Student: How does a binder grip a site where greasy strands lie beside polar, charged loops? The target is the Pseudomonas type III chaperone ShcA, and the binder is a nanobody, numbered sequentially rather than by an antibody scheme.

The target sequence is: MSSLFYKTLLDDFSRSMEMHALVFDDKGACNLIIDKAFALTLLRDDTHQRLLLIGLLEPHEDLPLQRLLAGALNPLVNAGPGIGWDDQSGLYHAYQSIPREKVSVEMLKLEIAGLVEWMRCWREART

The starting nanobody is: QVQLQESGGGLVQPGGSLRLSCAASGFTSNFLIMSWVRQAPGEGREWVSSIVVSNDRTYYADSVKGRFTIARDNVKNTLYLLMDSLKSDDTAVYYCARSDLLGVSSSWGQGTQVTVSS

Predicted starting complex, target first:
């Protein structure tokens, strides 16, 4: 039962993080704010059996777009998240996924922490 | 379900000013971004401005930067677009939207027409 699995996942994750109870909405999305500063959406992709993690990237006026794209390039040494631009909001997002068979509270914590750290580095980038 | 209603459009001379409003009513889902988007006849949609709910930071398309200001009033649950120094190229129907990070808002109004003197 996919919905029971994900309900249990979010219940256990919320408890372990000492957060309010999280739920997926009717579109399979769950929005959360980490450290009062990092906006994320968790999205169920039942068709491809994965959980997507999507983080908001605000543009830098001091850094060219090419710098953002270079950070996402996936050579084995310098892999980053996928990058998308949303023409409705004018903002960027970073995304990663967890295959359904690897989804656990521990994996979700690890992947969120990694994505948030990448977002933090982007926010704080200079020159 | 949330319902959005834009207002404040009208006919204005070049160099003039308008203030658009977007009132929200009904059930309000969790959202992260509020935006203004415009569409001129026969054209595709063009993003105008956004405000990020968590930190109130604002962003503008290059075509409107310095002339338009996005703002919101949480008490009235209303989004605004203050438009100054209007040009004929600003003629369009203006829509407000609320969205998550999935890219497509589920909430749009019917829009409000802005016409800068022909």
């Amino acid at each position: 039962m996919s919905s029971l699995f994900y309900k249990t996942l979010l219940d256990d994750f919320s408890r372990s993080m000492e957060m309010h109870a999280l739920v997926f909405d009717d579109k399979g999305a769950c929005n959360l704010i980490i450290d009062k500063a990092f906006a994320l959406t968790l999205l169920r992709d039942d068709t491809h059996q994965r959980l997507l993690l999507i983080g908001l990237l605000e543009p830098h006026e001091d850094l060219p777009l090419q710098r953002l794209l270079a950070g996402a390039l996936n050579p084995l040494v310098n892999a980053g998240p996928g990058i998308g631009w949303d023409d409705q909001s004018g903002l960027y997002h970073a995304y990663q996924s967890i295959p359904r068979e690897k989804v656990s509270v521990e994996m979700l914590k690890l992947e969120i922490a990694g994505l948030v750290e990448w977002m933090r580095c982007w926010r704080e980038a200079r020159t | 379900q949330v319902q959005l209603q834009e207002s404040g459009g009208g006919l204005v001379q070049p160099g003039g000013s308008l203030r658009l409003s977007c009132a929200a009513s009904g059930f309000t889902s969790n959202f992260l971004i509020m935006s203004w988007v415009r569409q001129a006849p026969g054209e595709g949609r063009e993003w105008v401005s956004s405000i990020v709910v968590s930190n109130d930071r604002t962003y503008y398309a290059d075509s409107v930067k310095g002339r338009f200001t996005i703002a919101r009033d949480n008490v009235k649950n209303t989004l605004y677009l203050l438009m100054d120094s209007l040009k004929s190229d600003d003629t369009a129907v203006y829509y407000c939207a609320r969205s998550d990070l999935l890219g497509v808002s589920s909430s749009w109004g019917q829009g409000t027409q802005v016409t800068v003197s022909s």

Tutor: It has to cover hydrophobic surface while satisfying polar groups. Initially, binder Leu101 lies against target Leu40, Ile54 and Leu56, while binder Asn55, Arg57 and Tyr59 surround target Glu58. Every structure and binding effect here comes from computational prediction, not measurement. Each candidate is compared with the template, the best design so far.

Student: Which direction does binding move with S54Y?

Tutor: Upward, in the prediction. Ser54 in CDR2 only grazes target Ile33, whereas tyrosine rests against target Ile33, Ala37 and Ala39 and hydrogen bonds to the Ala37 backbone. A ring bearing a hydroxyl seems well suited to this hydrophobic patch with accessible backbone. This becomes the template.

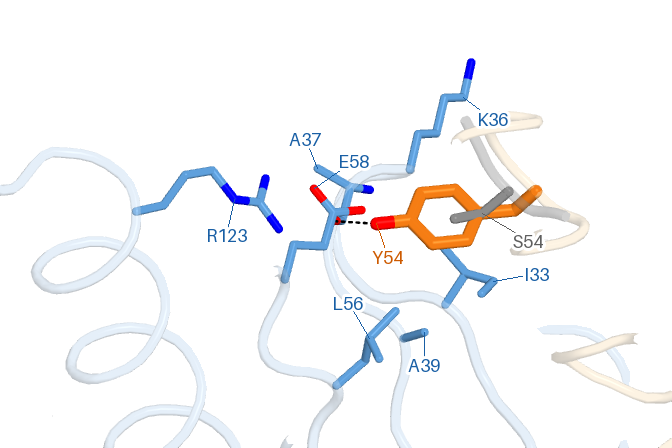
S54Y is shown with the old side chain gray, the new one orange, and target residues, including Ile33, Ala37 and Ala39, blue. Dashes in these pictures mark polar contacts in a single prediction; the discussion ignores those that don't recur across predictions.

Student: How would you classify L101F: enhancing, neutral or detrimental?

Tutor: Enhancing for predicted affinity. This CDR3 residue leaves the patch around target Leu40, Ile54 and Leu56 for target Lys27 and Ala29, staying beside Thr41. The nanobody shifts, its Leu102 takes over packing against Leu40 and a backbone hydrogen bond to Thr41, and its Asp100 backbone bonds to target Asn31. The gain may therefore reflect the whole loop resettling. The mutation is carried forward.

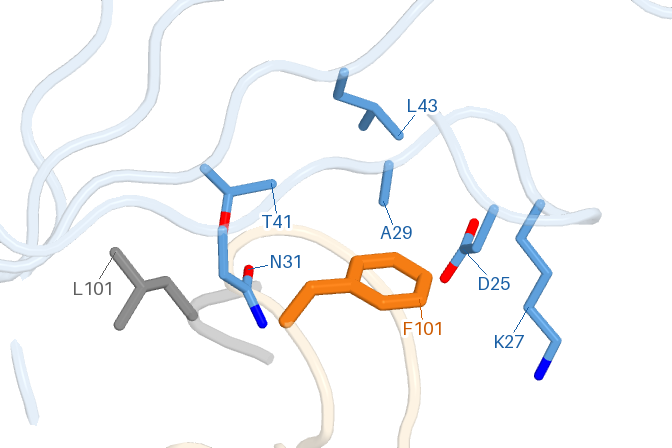
L101F appears near target Lys27, Ala29 and Thr41, with the old binder laid onto the new pose.

Student: Do R57K, Y59R and F101Y together make the association less stable?

Tutor: No, modelled stability is about the same. In CDR2, Lys57 preserves the salt bridge to target Glu58, while Arg59 keeps target Leu91 but loses Glu58 and Pro59. Binder Tyr101 adds a hydrogen bond to target Asp25. Gains and losses may cancel, and the template stays.

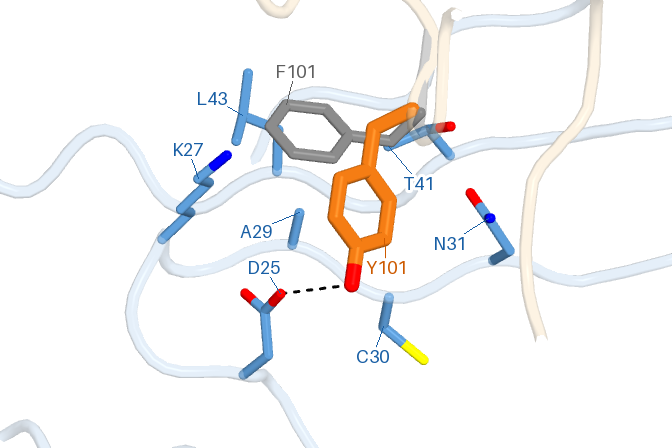
F101Y is shown with target Asp25, Ala29, Asn31 and Thr41.

Student: What is the expected affinity change for S50H?

Tutor: A large predicted decrease. Ser50 in CDR2 hydrogen bonds to the backbone of target Ser89. With histidine, the nanobody cannot be placed reliably, so there are no new contacts to interpret. The ring may be too bulky beside that loop.

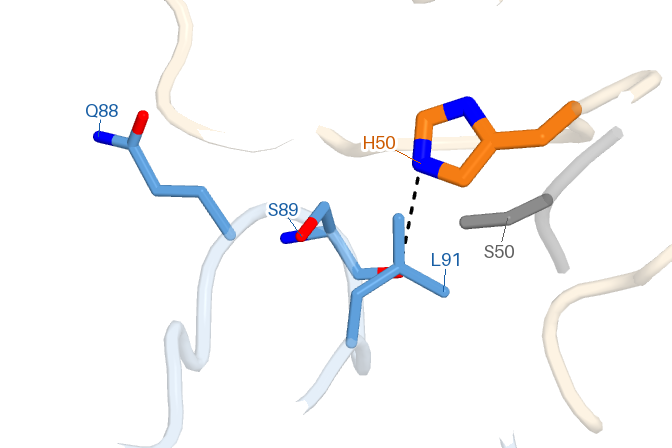
S50H is shown with target Gln88, Ser89 and Leu91.

Student: Is the Y54I candidate a stronger binder?

Tutor: No, it's predicted to be much weaker. Isoleucine still touches target Ile33, but gives up tyrosine's packing on target Ala37 and Ala39 and its hydrogen bonds to the Ala37 backbone and, in this template, Glu58. Hydrophobicity alone apparently cannot replace the ring's reach and polar tip.

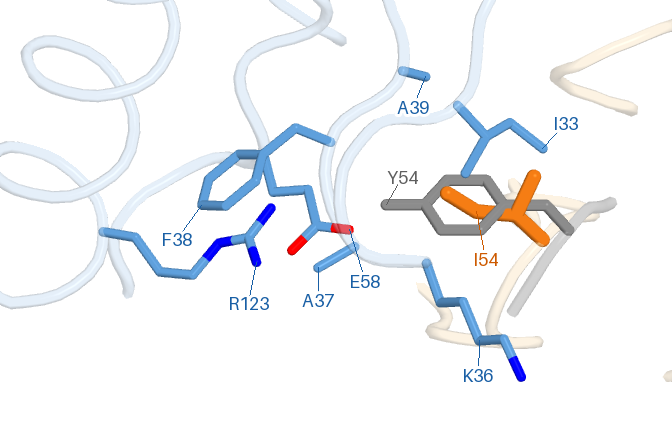
Y54I is shown with target Ile33, Ala37, Ala39 and Glu58.

Student: Which way does binding move with L32T, Y54I and R57N?

Tutor: Sharply downward, by the prediction. In the template, CDR1 Leu32 touches target Asn31, binder Tyr54 covers its patch, and binder Arg57 pairs with target Glu58. The candidate yields no trustworthy arrangement to compare. Y54I is damaging alone and could suffice, so this says little about the other two.

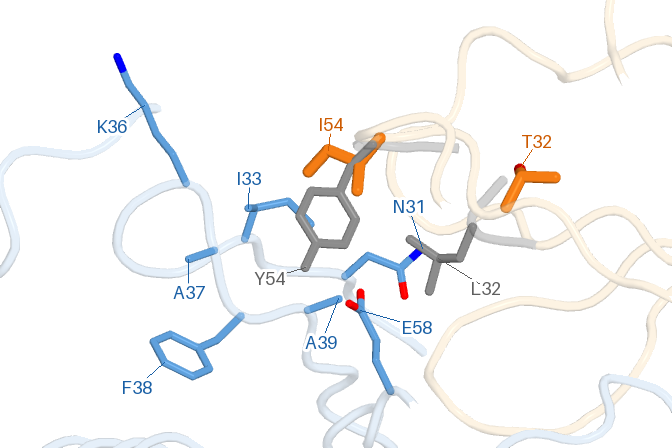
Y54I and L32T appear near target Asn31, Ile33 and Ala37, with the candidate laid onto the earlier pose.

Student: Is Y54D enhancing, neutral or detrimental?

Tutor: Strongly detrimental to computed affinity. Of tyrosine's partners, aspartate keeps only target Ile33. The nanobody shifts, and its Leu32 and Asp100 lose their interactions with target Asn31. A short, charged side chain is probably a poor match for this largely nonpolar patch.

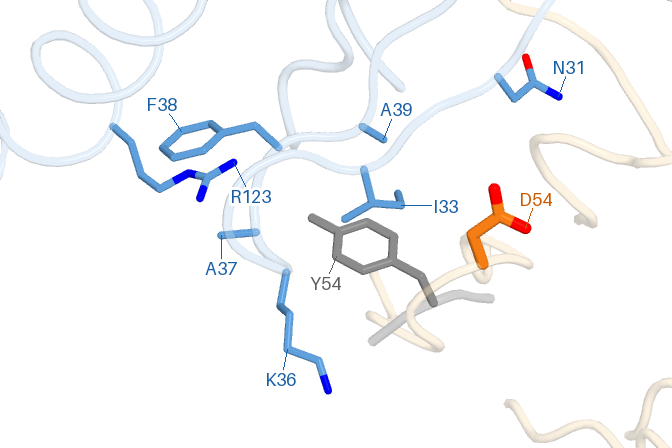
Y54D is shown with target Asn31, Ile33, Ala37 and Ala39.

Student: Do Y54I, S99Q and L102G make the association less stable?

Tutor: Yes, the modelled association is far less stable. Binder Ile54 reaches target Ile33 and Ala37 without tyrosine's hydrogen bonds. In CDR3, Gln99 meets target Gln88 more fully than serine does, but Gly102 surrenders nearly all of leucine's contact with the strands. The pose also moves, bringing binder Asp100 near target Asp25, a possible repulsion. The mutations' separate shares are unclear.

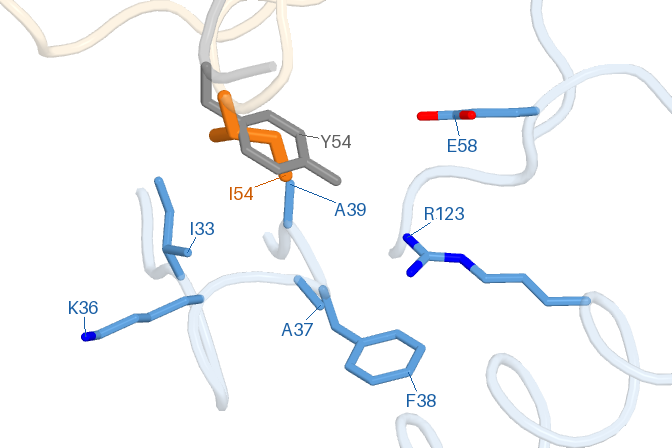
Y54I is shown among target Ile33, Ala37, Phe38 and Ala39.

Student: What affinity change is expected for S50Q?

Tutor: A large decrease is predicted. No dependable pose emerges, so the fate of serine's bond to target Ser89 is unknown. Glutamine can hydrogen bond too, which suggests that size or geometry is the difficulty, as with histidine.

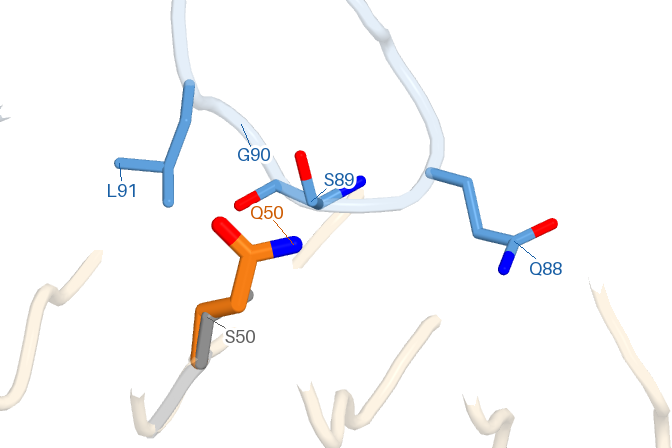
S50Q appears near target Gln88, Ser89 and Gly90, with the candidate laid onto the earlier pose.

Student: Is the candidate with D100L, F101L and S106Q a stronger binder?

Tutor: No, it's predicted to bind about as well. All three lie in CDR3. Leu100 trades aspartate's backbone bond to target Asn31 for packing on target Ala29, Asn31 and Thr41, and Leu101 returns to the patch around target Leu56 as the pose shifts. Gln106 loses serine's hydrogen bond to target Gln88. This looks like a different, comparable fit, and the template is unchanged.

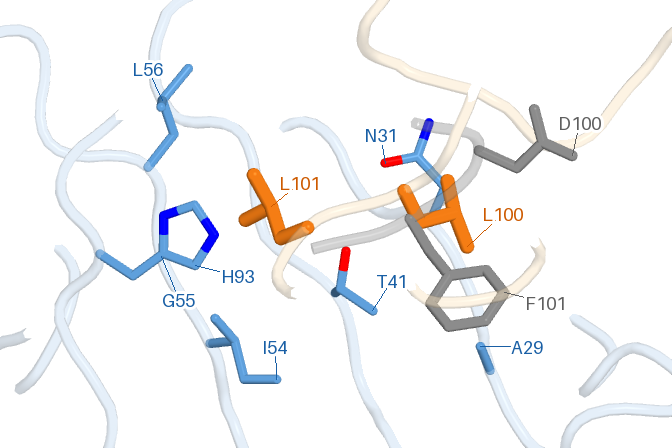
F101L and D100L are shown with target Ala29, Asn31, Thr41 and Leu56.

Student: Which direction does binding move with D100T?

Tutor: Downward, in the model. Threonine only brushes target Asn31 and Thr41, and the backbone bond to Asn31 disappears. Binder Phe101 also leaves target Lys27 and Ala29 for target Ile54. Since the lost bond involves the binder's backbone, branched threonine may act by altering the loop's shape.

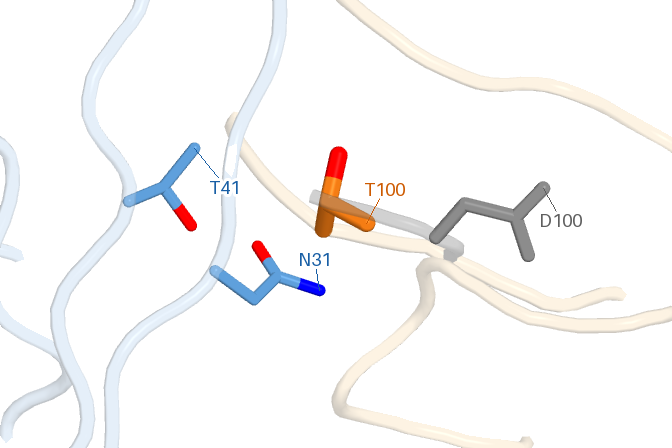
D100T appears near target Asn31 and Thr41, with the old binder laid onto the new pose.

Student: How would you classify S50N, Y59H and L102A together?

Tutor: Enhancing for predicted affinity. Binder Asn50 keeps the bond to the target Ser89 backbone. Binder His59 retains tyrosine's contacts with target Glu58 and Pro59, though not Leu91, and binder Ala102 touches only target Thr41, giving up leucine's broad footprint. Elsewhere, CDR1 Phe31 gains target Asn31 and Ile33, and binder Ser35 bonds to the target Gln88 backbone. Those gains may outweigh the losses, but no single mutation can be credited. All three enter the template.

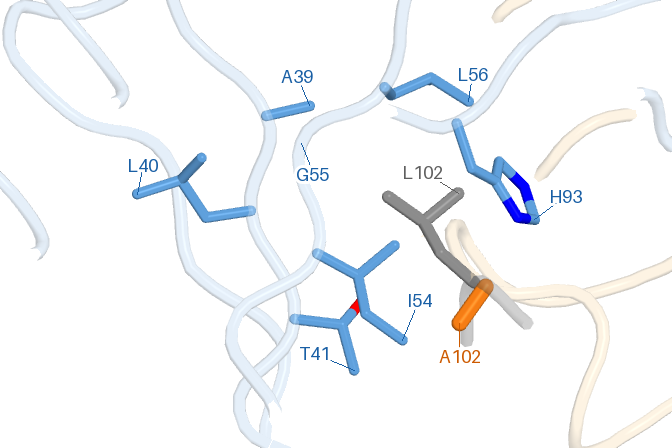
L102A is shown with target Leu40, Thr41, Ile54 and Leu56.

Student: Does R57N make the association less stable?

Tutor: Yes, the computed association becomes less stable. Asparagine still touches and hydrogen bonds to target Glu58, but arginine's salt bridge is gone, as is the backbone bond from binder Arg98 to target Gln88. The carboxylate seems to prefer a positive partner here.

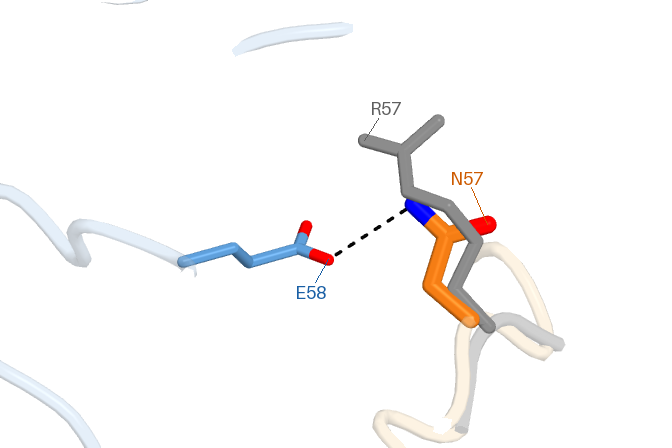
R57N is shown with target Glu58.

Student: What is the expected affinity change for F101S?

Tutor: A large predicted decrease. In this template, binder Phe101 nestles among target Asn31, Ile33, Ala39 and Leu56, with a backbone bond to His93. Serine instead bonds to target Thr41 and touches Ile54 and Leu56, while binder Phe31 loses target Asn31 and Ile33. The new hydrogen bonds apparently cannot repay the lost hydrophobic bulk.

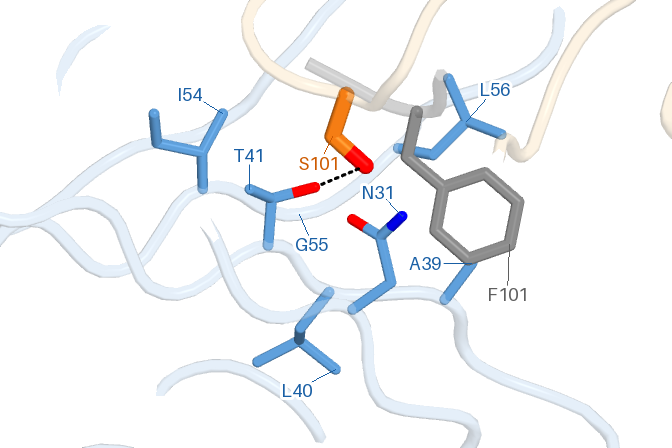
F101S is shown with target Asn31, Ala39, Thr41 and Leu56.

Student: Is the I33V candidate a stronger binder?

Tutor: No, it's expected to be far weaker. The binder's Ile33, in CDR1, spans target Leu56, Ser89 and Leu91, whereas valine reaches only Leu91. Binder Phe31 and Arg98 also lose contacts, although binder Leu32 and Asp100 gain some. That one extra carbon may help seat the nanobody between strands and loop.

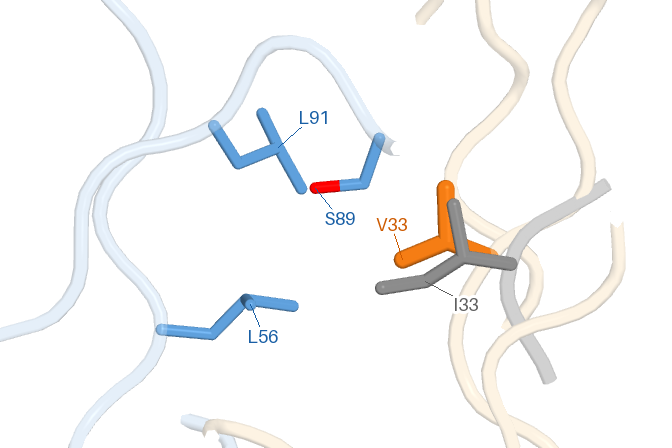
I33V is shown with target Leu56, Ser89 and Leu91.

Student: Which design comes out best overall?

Tutor: The one carrying S50N, S54Y, Y59H, L101F and L102A. It is predicted to bind far better than the start, with a confidently modelled interface.

Its sequence is: QVQLQESGGGLVQPGGSLRLSCAASGFTSNFLIMSWVRQAPGEGREWVSNIVVYNDRTHYADSVKGRFTIARDNVKNTLYLLMDSLKSDDTAVYYCARSDFAGVSSSWGQGTQVTVSS

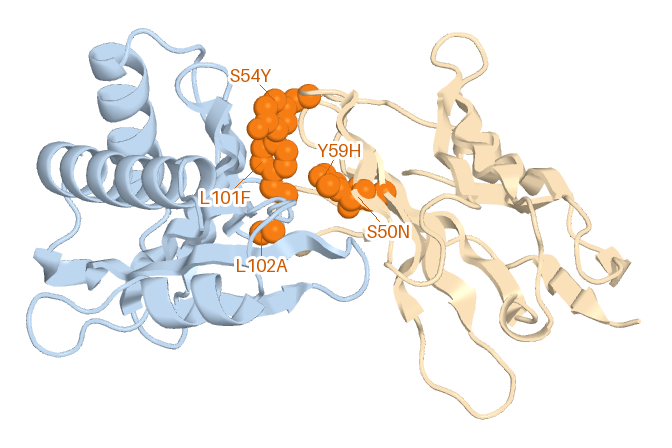
The whole final complex shows the target pale blue, the binder pale orange, and side chains that differ from the start as orange spheres.

Student: So what does this target want from a binder?

Tutor: The predictions favor broad hydrophobic cover over the strands. That means tyrosine at binder position 54, combining packing with a bond to the target Ala37 backbone, and a large hydrophobic residue at binder 101, with phenylalanine best in the single comparisons. Binder Ile33 bridges target Leu56 and Leu91, and binder Phe31 adds cover over target Asn31 and Ile33.

At the loops, they favor a positive charge at binder 57 facing target Glu58, supported by hydrogen bonds from binder Asn55 and His59. Binder 50 suits a compact polar residue, serine or asparagine, against the target Ser89 backbone, while framework Trp47 and Trp108 hold the same loop.

They disfavor histidine or glutamine at binder 50, isoleucine or aspartate at 54, asparagine at 57, threonine at 100, serine at 101 and valine at 33. Because CDR3 changes partners as its neighbors change, each preference is best read in the context of its template.